Interviewer: The target is a bacterial iron-sulfur cluster assembly accessory protein: MITVTDHAAKKVKEVLERQGKTEGAIRVQVKGGGCSGMQYTFSLVDGPRPDDQVITDKGVRLCVDPKSAVFLQGAEVDFVEAFINGGFKVRNPNATGSCSCGESFSA

The starting minibinder is: SEIVDVGAYVEKDGDRRTVHVLLWERDKNGNLIITLYEWRGRRGDQRLIRRARRVFRRVTDPRLRRLARRLLRRIRREVNH

Predicted starting complex, target first:
């Protein structure tokens, strides 16, 4: 299941409050996972969709669509200061491989 | 949607490079959407730089465009060194 760090939980709560969604959730969606890289989308929502997996961790409600939930199993959302003004990061054990396409042809 | 902030950094682990690009976007209703792009490669992999540049081309605000150019120069430096 997906989790958040203390730092990310605090930041999500702050952003939800600023958007007027203090009882809302953060919805995480993932695209990619191959040679094209990973794209994670975090949406501030009022509540889950009918098919979402819902997890509460450290007082934050996370919503994940069924397809993304499989890929995000064991992933951790963090907030890091490496970005200017901070930013979210996902530590995803399911995204451990670099591009490892066959080497029949090189670009 | 409209891009209202950008961020980026590069993780290094030996010859491995992971480029992170973050966009803060606001949709037509004013709702905040945060998109994180992550690409993995090795030192000198120009695909990492091209992909980051393609994302930053979406930025139209002049102030953010200057920031995006600065971030892209940093990405290029960190990917190549």
């Amino acid at each position: 299941m997906i989790t958040v760090t203390d730092h990310a939980a605090k930041k999500v709560k702050e952003v939800l409050e600023r958007q007027g969604k203090t009882e809302g959730a953060i919805r995480v969606q993932v695209k990619g996972g191959g040679c094209s890289g990973m794209q994670y989308t975090f949406s501030l929502v009022d509540g889950p969709r009918p098919d979402d997996q819902v997890i509460t961790d450290k007082g934050v409600r996370l919503c994940v669509d069924p397809k993304s939930a499989v890929f995000l199993q064991g992933a951790e959302v963090d907030f890091v200061e490496a970005f200017i003004n901070g930013g979210f990061k996902v530590r995803n054990p399911n995204a451990t491989g670099s591009c490892s396409c066959g080497e029949s042809f090189s670009a | 949607s409209e891009i209202v902030d950008v961020g980026a950094y590069v993780e290094k682990d030996g010859d491995r490079r992971t480029v992170h690009v973050l966009l803060w976007e606001r949709d037509k209703n004013g709702n905040l959407i945060i998109t994180l792009y992550e690409w993995r490669g090795r030192r000198g992999d120009q695909r990492l730089i091209r992909r980051a540049r393609r994302v930053f081309r979406r930025v139209t605000d002049p102030r953010l465009r200057r920031l995006a150019r600065r971030l892209l120069r940093r990405i290029r430096r960190e990917v190549n060194h």

Designer: All structures and binding effects discussed here are computed, not measured.

Interviewer: Take the binder mutant E38R/L71M. E38 pairs its backbone with target M38, and L71 rests against target I84.

Designer: It scores far below the start, which remains the template. Both contacts survive, and R38 adds hydrogen bonds to target Y40 and V90, while binder R40 slips off target A95. The charge reversal may be unwelcome, but the contacts don't explain so large a drop.

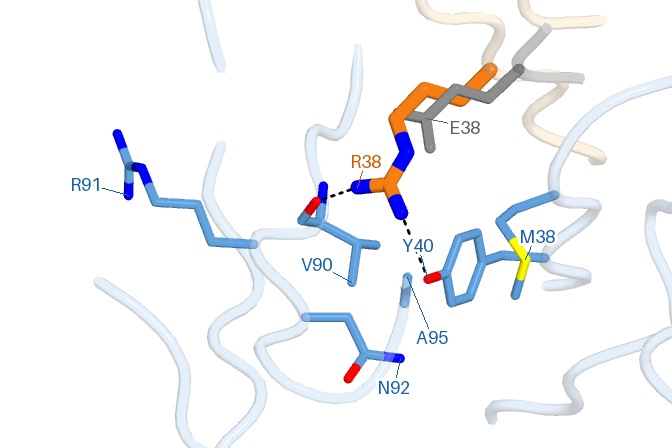
E38R near target M38, Y40 and V90, with the old side chain gray, the new one orange and target residues blue. These views use one predicted model apiece and draw its polar contacts as dashes; the text follows the consensus of the predictions, so the two can differ.

Interviewer: What about D5N, in the first strand? D5 only grazes target N85.

Designer: That is expected to enhance affinity, and it becomes the template. N5 hydrogen-bonds to target N85, perhaps because an amide can donate as well as accept.

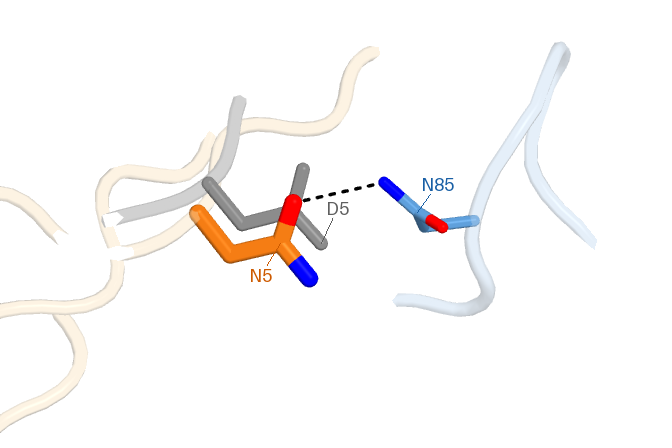
D5N beside target N85.

Interviewer: And T35I/E38L, in the third strand? T35 lies against target Q39, and E38 pairs with target M38.

Designer: This mutant is predicted to bind more weakly. Those contacts persist, but binder A8 loses its backbone bond to target F83. Hydrophobic side chains may suit these positions less than polar ones.

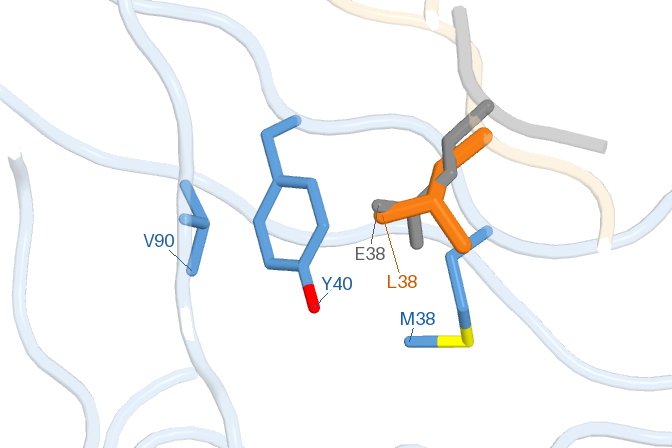
E38L with target M38, Y40 and V90.

Interviewer: Next is R26Q/L32A. R26 hydrogen-bonds to target Q19, while L32 touches target Q19 and L44.

Designer: It scores below the template. A32 retains backbone pairing with target L44 and bonds to Q19, but Q26 makes no lasting contact. The first strand also loses bonds to target F83 and N85. Both shorter side chains may contribute.

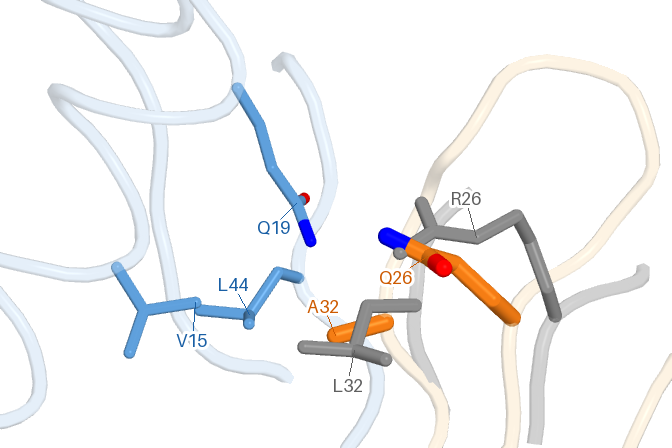
R26Q/L32A near target V15, Q19 and L44.

Interviewer: How does Y9R/T35G fare? Y9 covers target V80 and A82 and bonds to the F88 backbone; T35 meets target Q39.

Designer: Predicted binding is much weaker. R9 leaves target V80 and puts positive charge near K89, while G35 gives up target Q39. Repulsion and a floppier strand are both plausible causes.

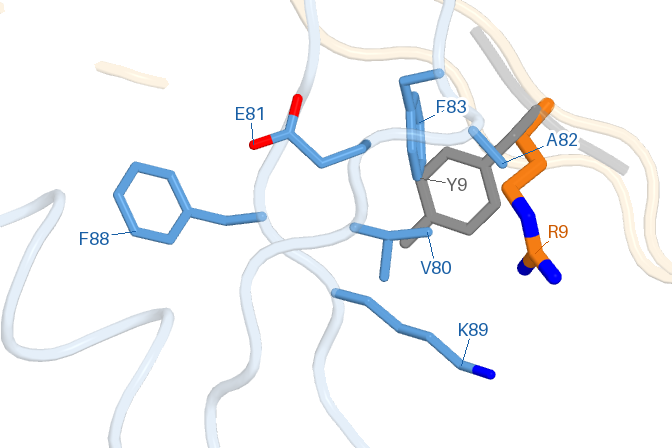
Y9R among target V80, A82, F83 and K89.

Interviewer: Consider L32K/R40N. L32 sits against target Q19 and L44, and R40 against target G97.

Designer: The pair is expected to reduce affinity sharply. K32 keeps the leucine's contacts, but N40 disengages and binder R26 loses target Q19. A charge beside the target's nonpolar L44 could be costly, though this mutant can't separate the substitutions.

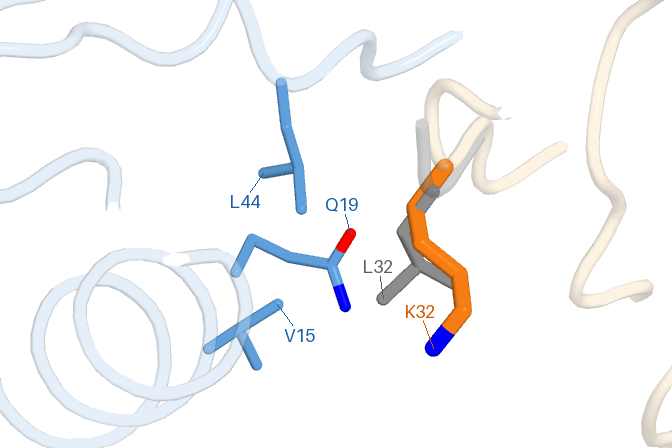
L32K beside target V15, Q19 and L44.

Interviewer: What happens with A8P/I75V? A8 makes a backbone bond to target F83, which I75 just brushes.

Designer: It scores far below the template. That bond disappears, along with those from binder N5 and V6 to target N85, and V75 has no stable contact. Proline lacks a backbone NH and constrains the chain, so it probably disrupts this strand's edge.

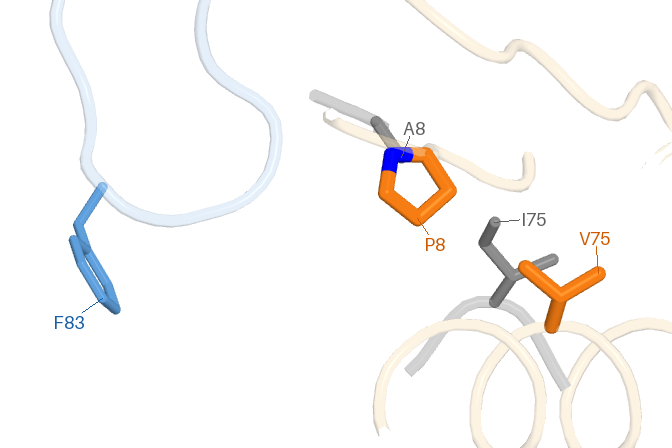
A8P/I75V near target F83.

Interviewer: Now H20D/L22W, in the second strand. H20 has no lasting target contact, and L22 touches target G87 and F88.

Designer: This mutant is predicted to bind much more tightly and becomes the template. D20 forms a salt bridge with target K89. W22 spreads across target V80, A82, G86 and G87 and hydrogen-bonds to the F88 backbone. Binder E11 also gains a salt bridge to target R91. The glycines probably leave room for a broad ring, while the acid complements the lysine, but the two substitutions share the credit.

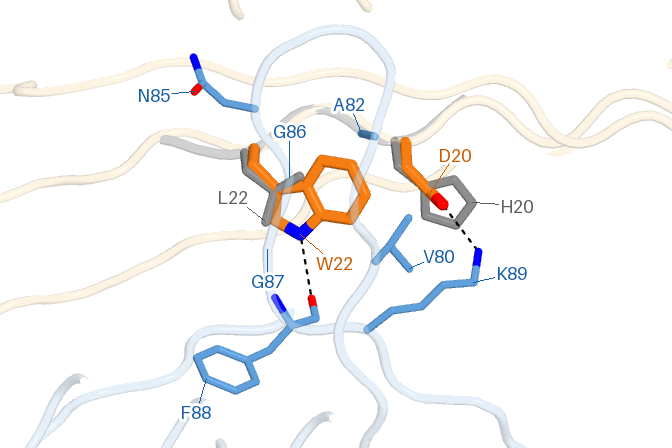
H20D/L22W with target V80, A82, G86, G87, F88 and K89.

Interviewer: What of L36Q/R74E? L36 pairs with target Y40 and touches K89; R74 leans on target F83.

Designer: It scores level with the template, which stays. Q36 keeps those contacts and bonds to the target's V90 backbone, while E74 and the first strand lose contacts with target F83. Gains may offset losses.

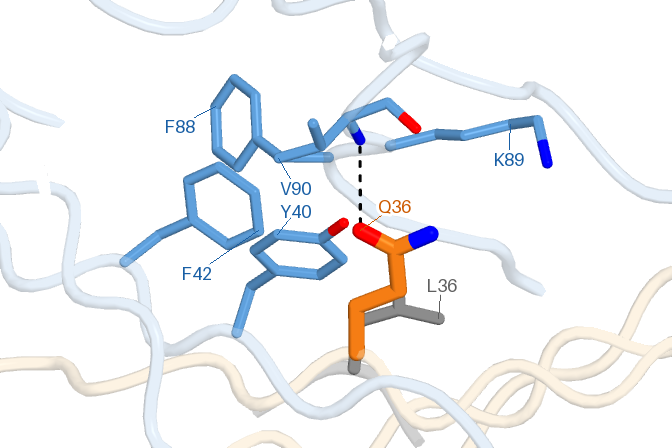
L36Q among target Y40, K89 and V90.

Interviewer: And A8Q alone, at the position bonded to the target's F83 backbone?

Designer: Expected affinity hardly changes, so it isn't kept. Q8 pairs with target N85 instead, and several F83 contacts fade. This edge apparently tolerates another backbone partner.

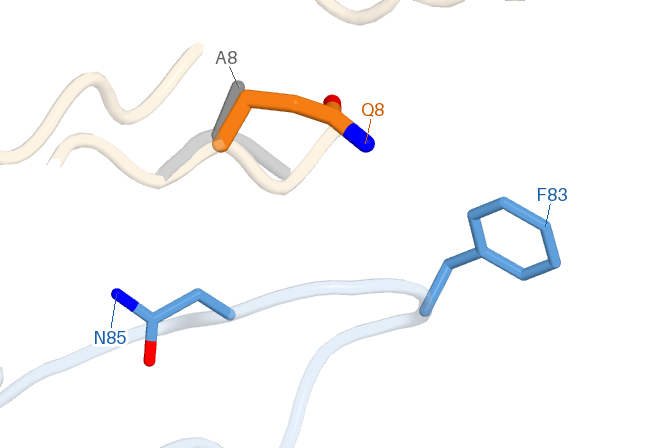
A8Q beside target F83 and N85.

Interviewer: How about R40A? In this template, R40 only skims target A95 and T96.

Designer: The score is about the same, and the template stands. A40 has no persistent contact, so the arginine seems dispensable. That points toward L32K in the earlier L32K/R40N loss, although the template and replacement differ.

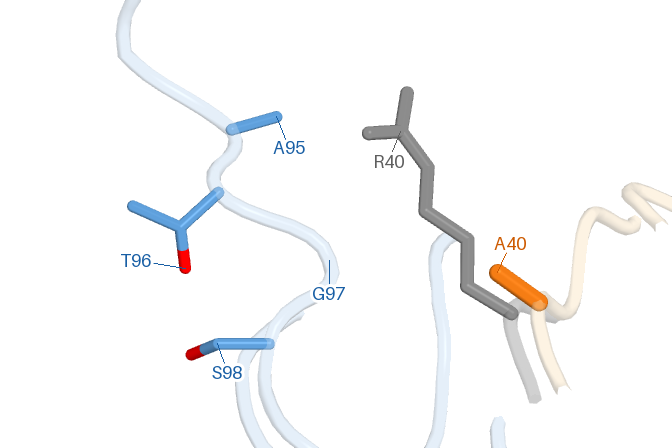
R40A near target A95, T96 and G97.

Interviewer: Then A8L/D20K, changing the backbone partner of target F83 and the salt-bridge partner of target K89?

Designer: It is expected to reduce affinity. L8 loses the backbone bond, K20 meets target K89 without a salt bridge, and binder E11 loses target R91. Since A8Q gives up F83 pairing harmlessly, the charge reversal is the likelier cause, though L8 finds no replacement bond.

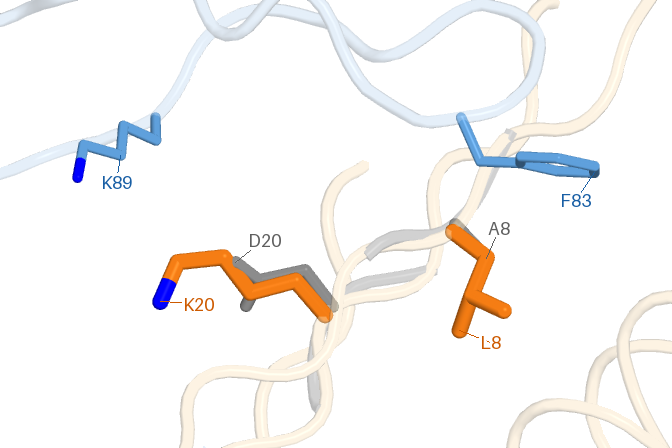
A8L/D20K near target F83 and K89.

Interviewer: Take Y9F/I34F. Y9 contacts target V80, A82 and F83; I34 pairs with target F42 and touches F88.

Designer: Binding is predicted to be far weaker. F9 keeps only target A82. F34 adds contacts with target F42 and G87, yet binder A8, W24 and N31 lose hydrogen bonds to the target. The larger ring may wedge the interface apart, or the tyrosine's hydroxyl may matter.

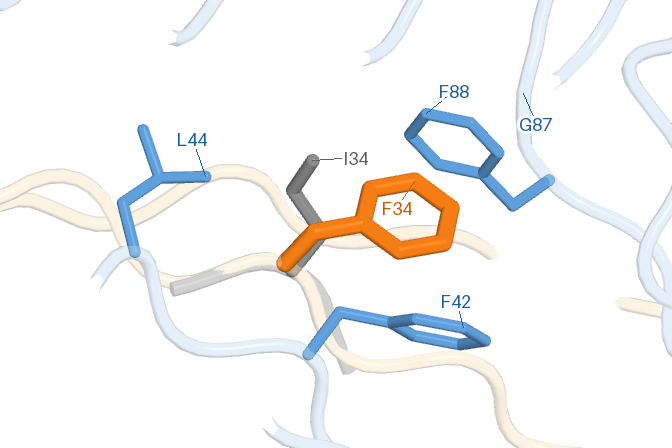
I34F among target F42, L44, G87 and F88.

Interviewer: What about I33L/R51Y? I33 lightly touches target T41, F42 and S43, and R51 grazes target C35 and S36.

Designer: It scores on a par with the template and isn't adopted. L33 settles against target S43, while Y51 makes no lasting contact. Both positions look peripheral.

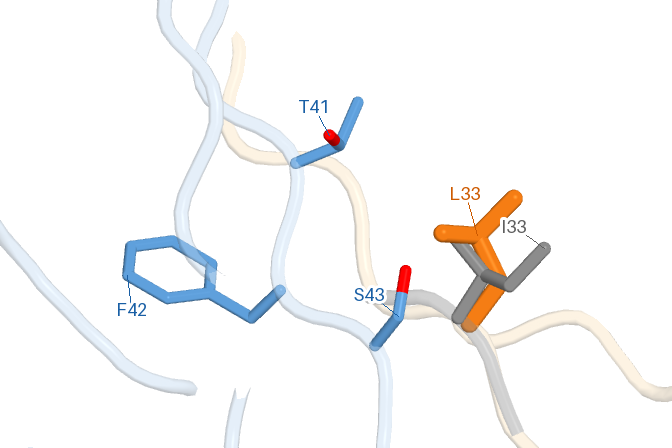
I33L beside target T41, F42 and S43.

Interviewer: And R51A, removing that arginine near target C35 and S36?

Designer: Predicted affinity is essentially unchanged, as is the template. A51 doesn't engage the target, suggesting that the arginine's glancing contact adds little.

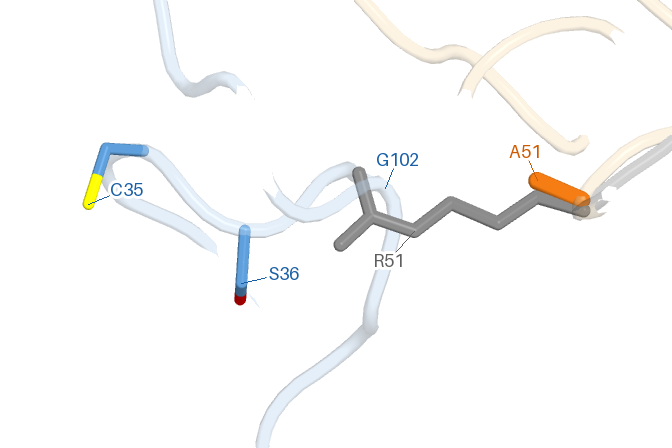
R51A near target C35 and S36.

Interviewer: Consider G7S/D20N. G7 brushes target N85, and D20 forms the salt bridge to target K89.

Designer: It is predicted to bind about as tightly, so the template stays. S7 touches target N85 and bonds to the G86 backbone, while N20 hydrogen-bonds to target K89. Either a neutral acceptor suffices at binder position 20, or the serine compensates for the lost charge.

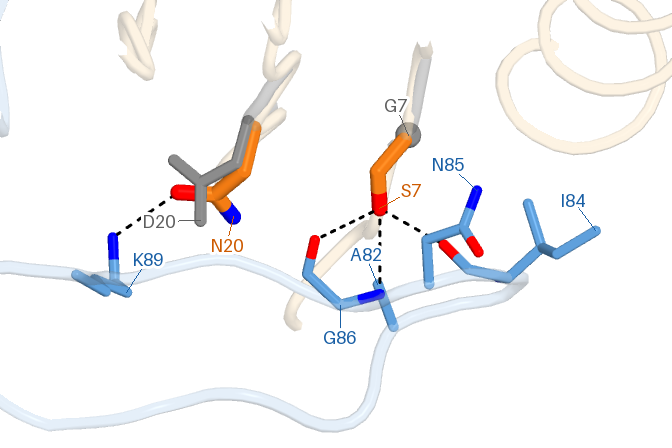
G7S/D20N with target N85, G86 and K89.

Interviewer: Which design comes out best overall?

Designer: D5N/H20D/L22W, which scores far above the start and has a confidently predicted interface: SEIVNVGAYVEKDGDRRTVDVWLWERDKNGNLIITLYEWRGRRGDQRLIRRARRVFRRVTDPRLRRLARRLLRRIRREVNH

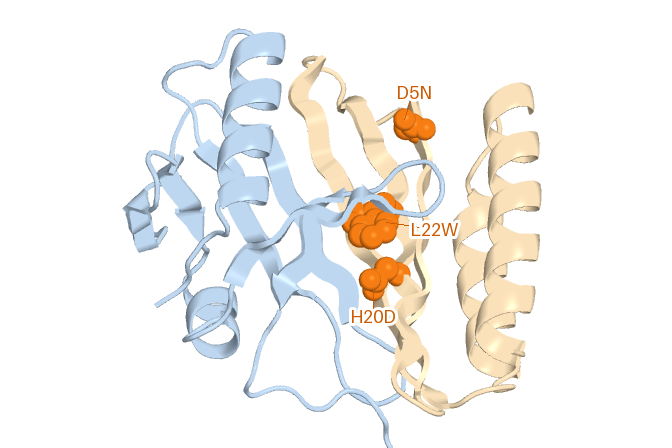
The final complex, with the target pale blue, the binder pale orange and side chains that differ from the start as orange spheres.

Interviewer: So what does this target want from a binder?

Designer: The predictions favor backbone pairing from binder positions 32, 34, 36 and 38 to target L44, F42, Y40 and M38. They also favor a first strand bonded along target F83 and N85, with an amide at position 5. Binder Y9 and W22 supply aromatic cover for target V80 and A82, with the tryptophan extending over G86 and G87. Binder L32 and I34 offer moderately sized hydrophobic side chains to target L44 and F88, while L67 and L71 meet target I84.

Around target K89 and R91, the predictions favor acids at binder positions 11, 20 and 38, although asparagine at 20 is tolerated alongside S7. Binder positions 40 and 51 seem to need no particular side chain.

They disfavor positive charge at binder positions 9, 20, 32 and 38, proline at 8, glycine at 35, and the Y9F/I34F combination. Each warning comes from a double mutant, so the blame on any single substitution remains an inference.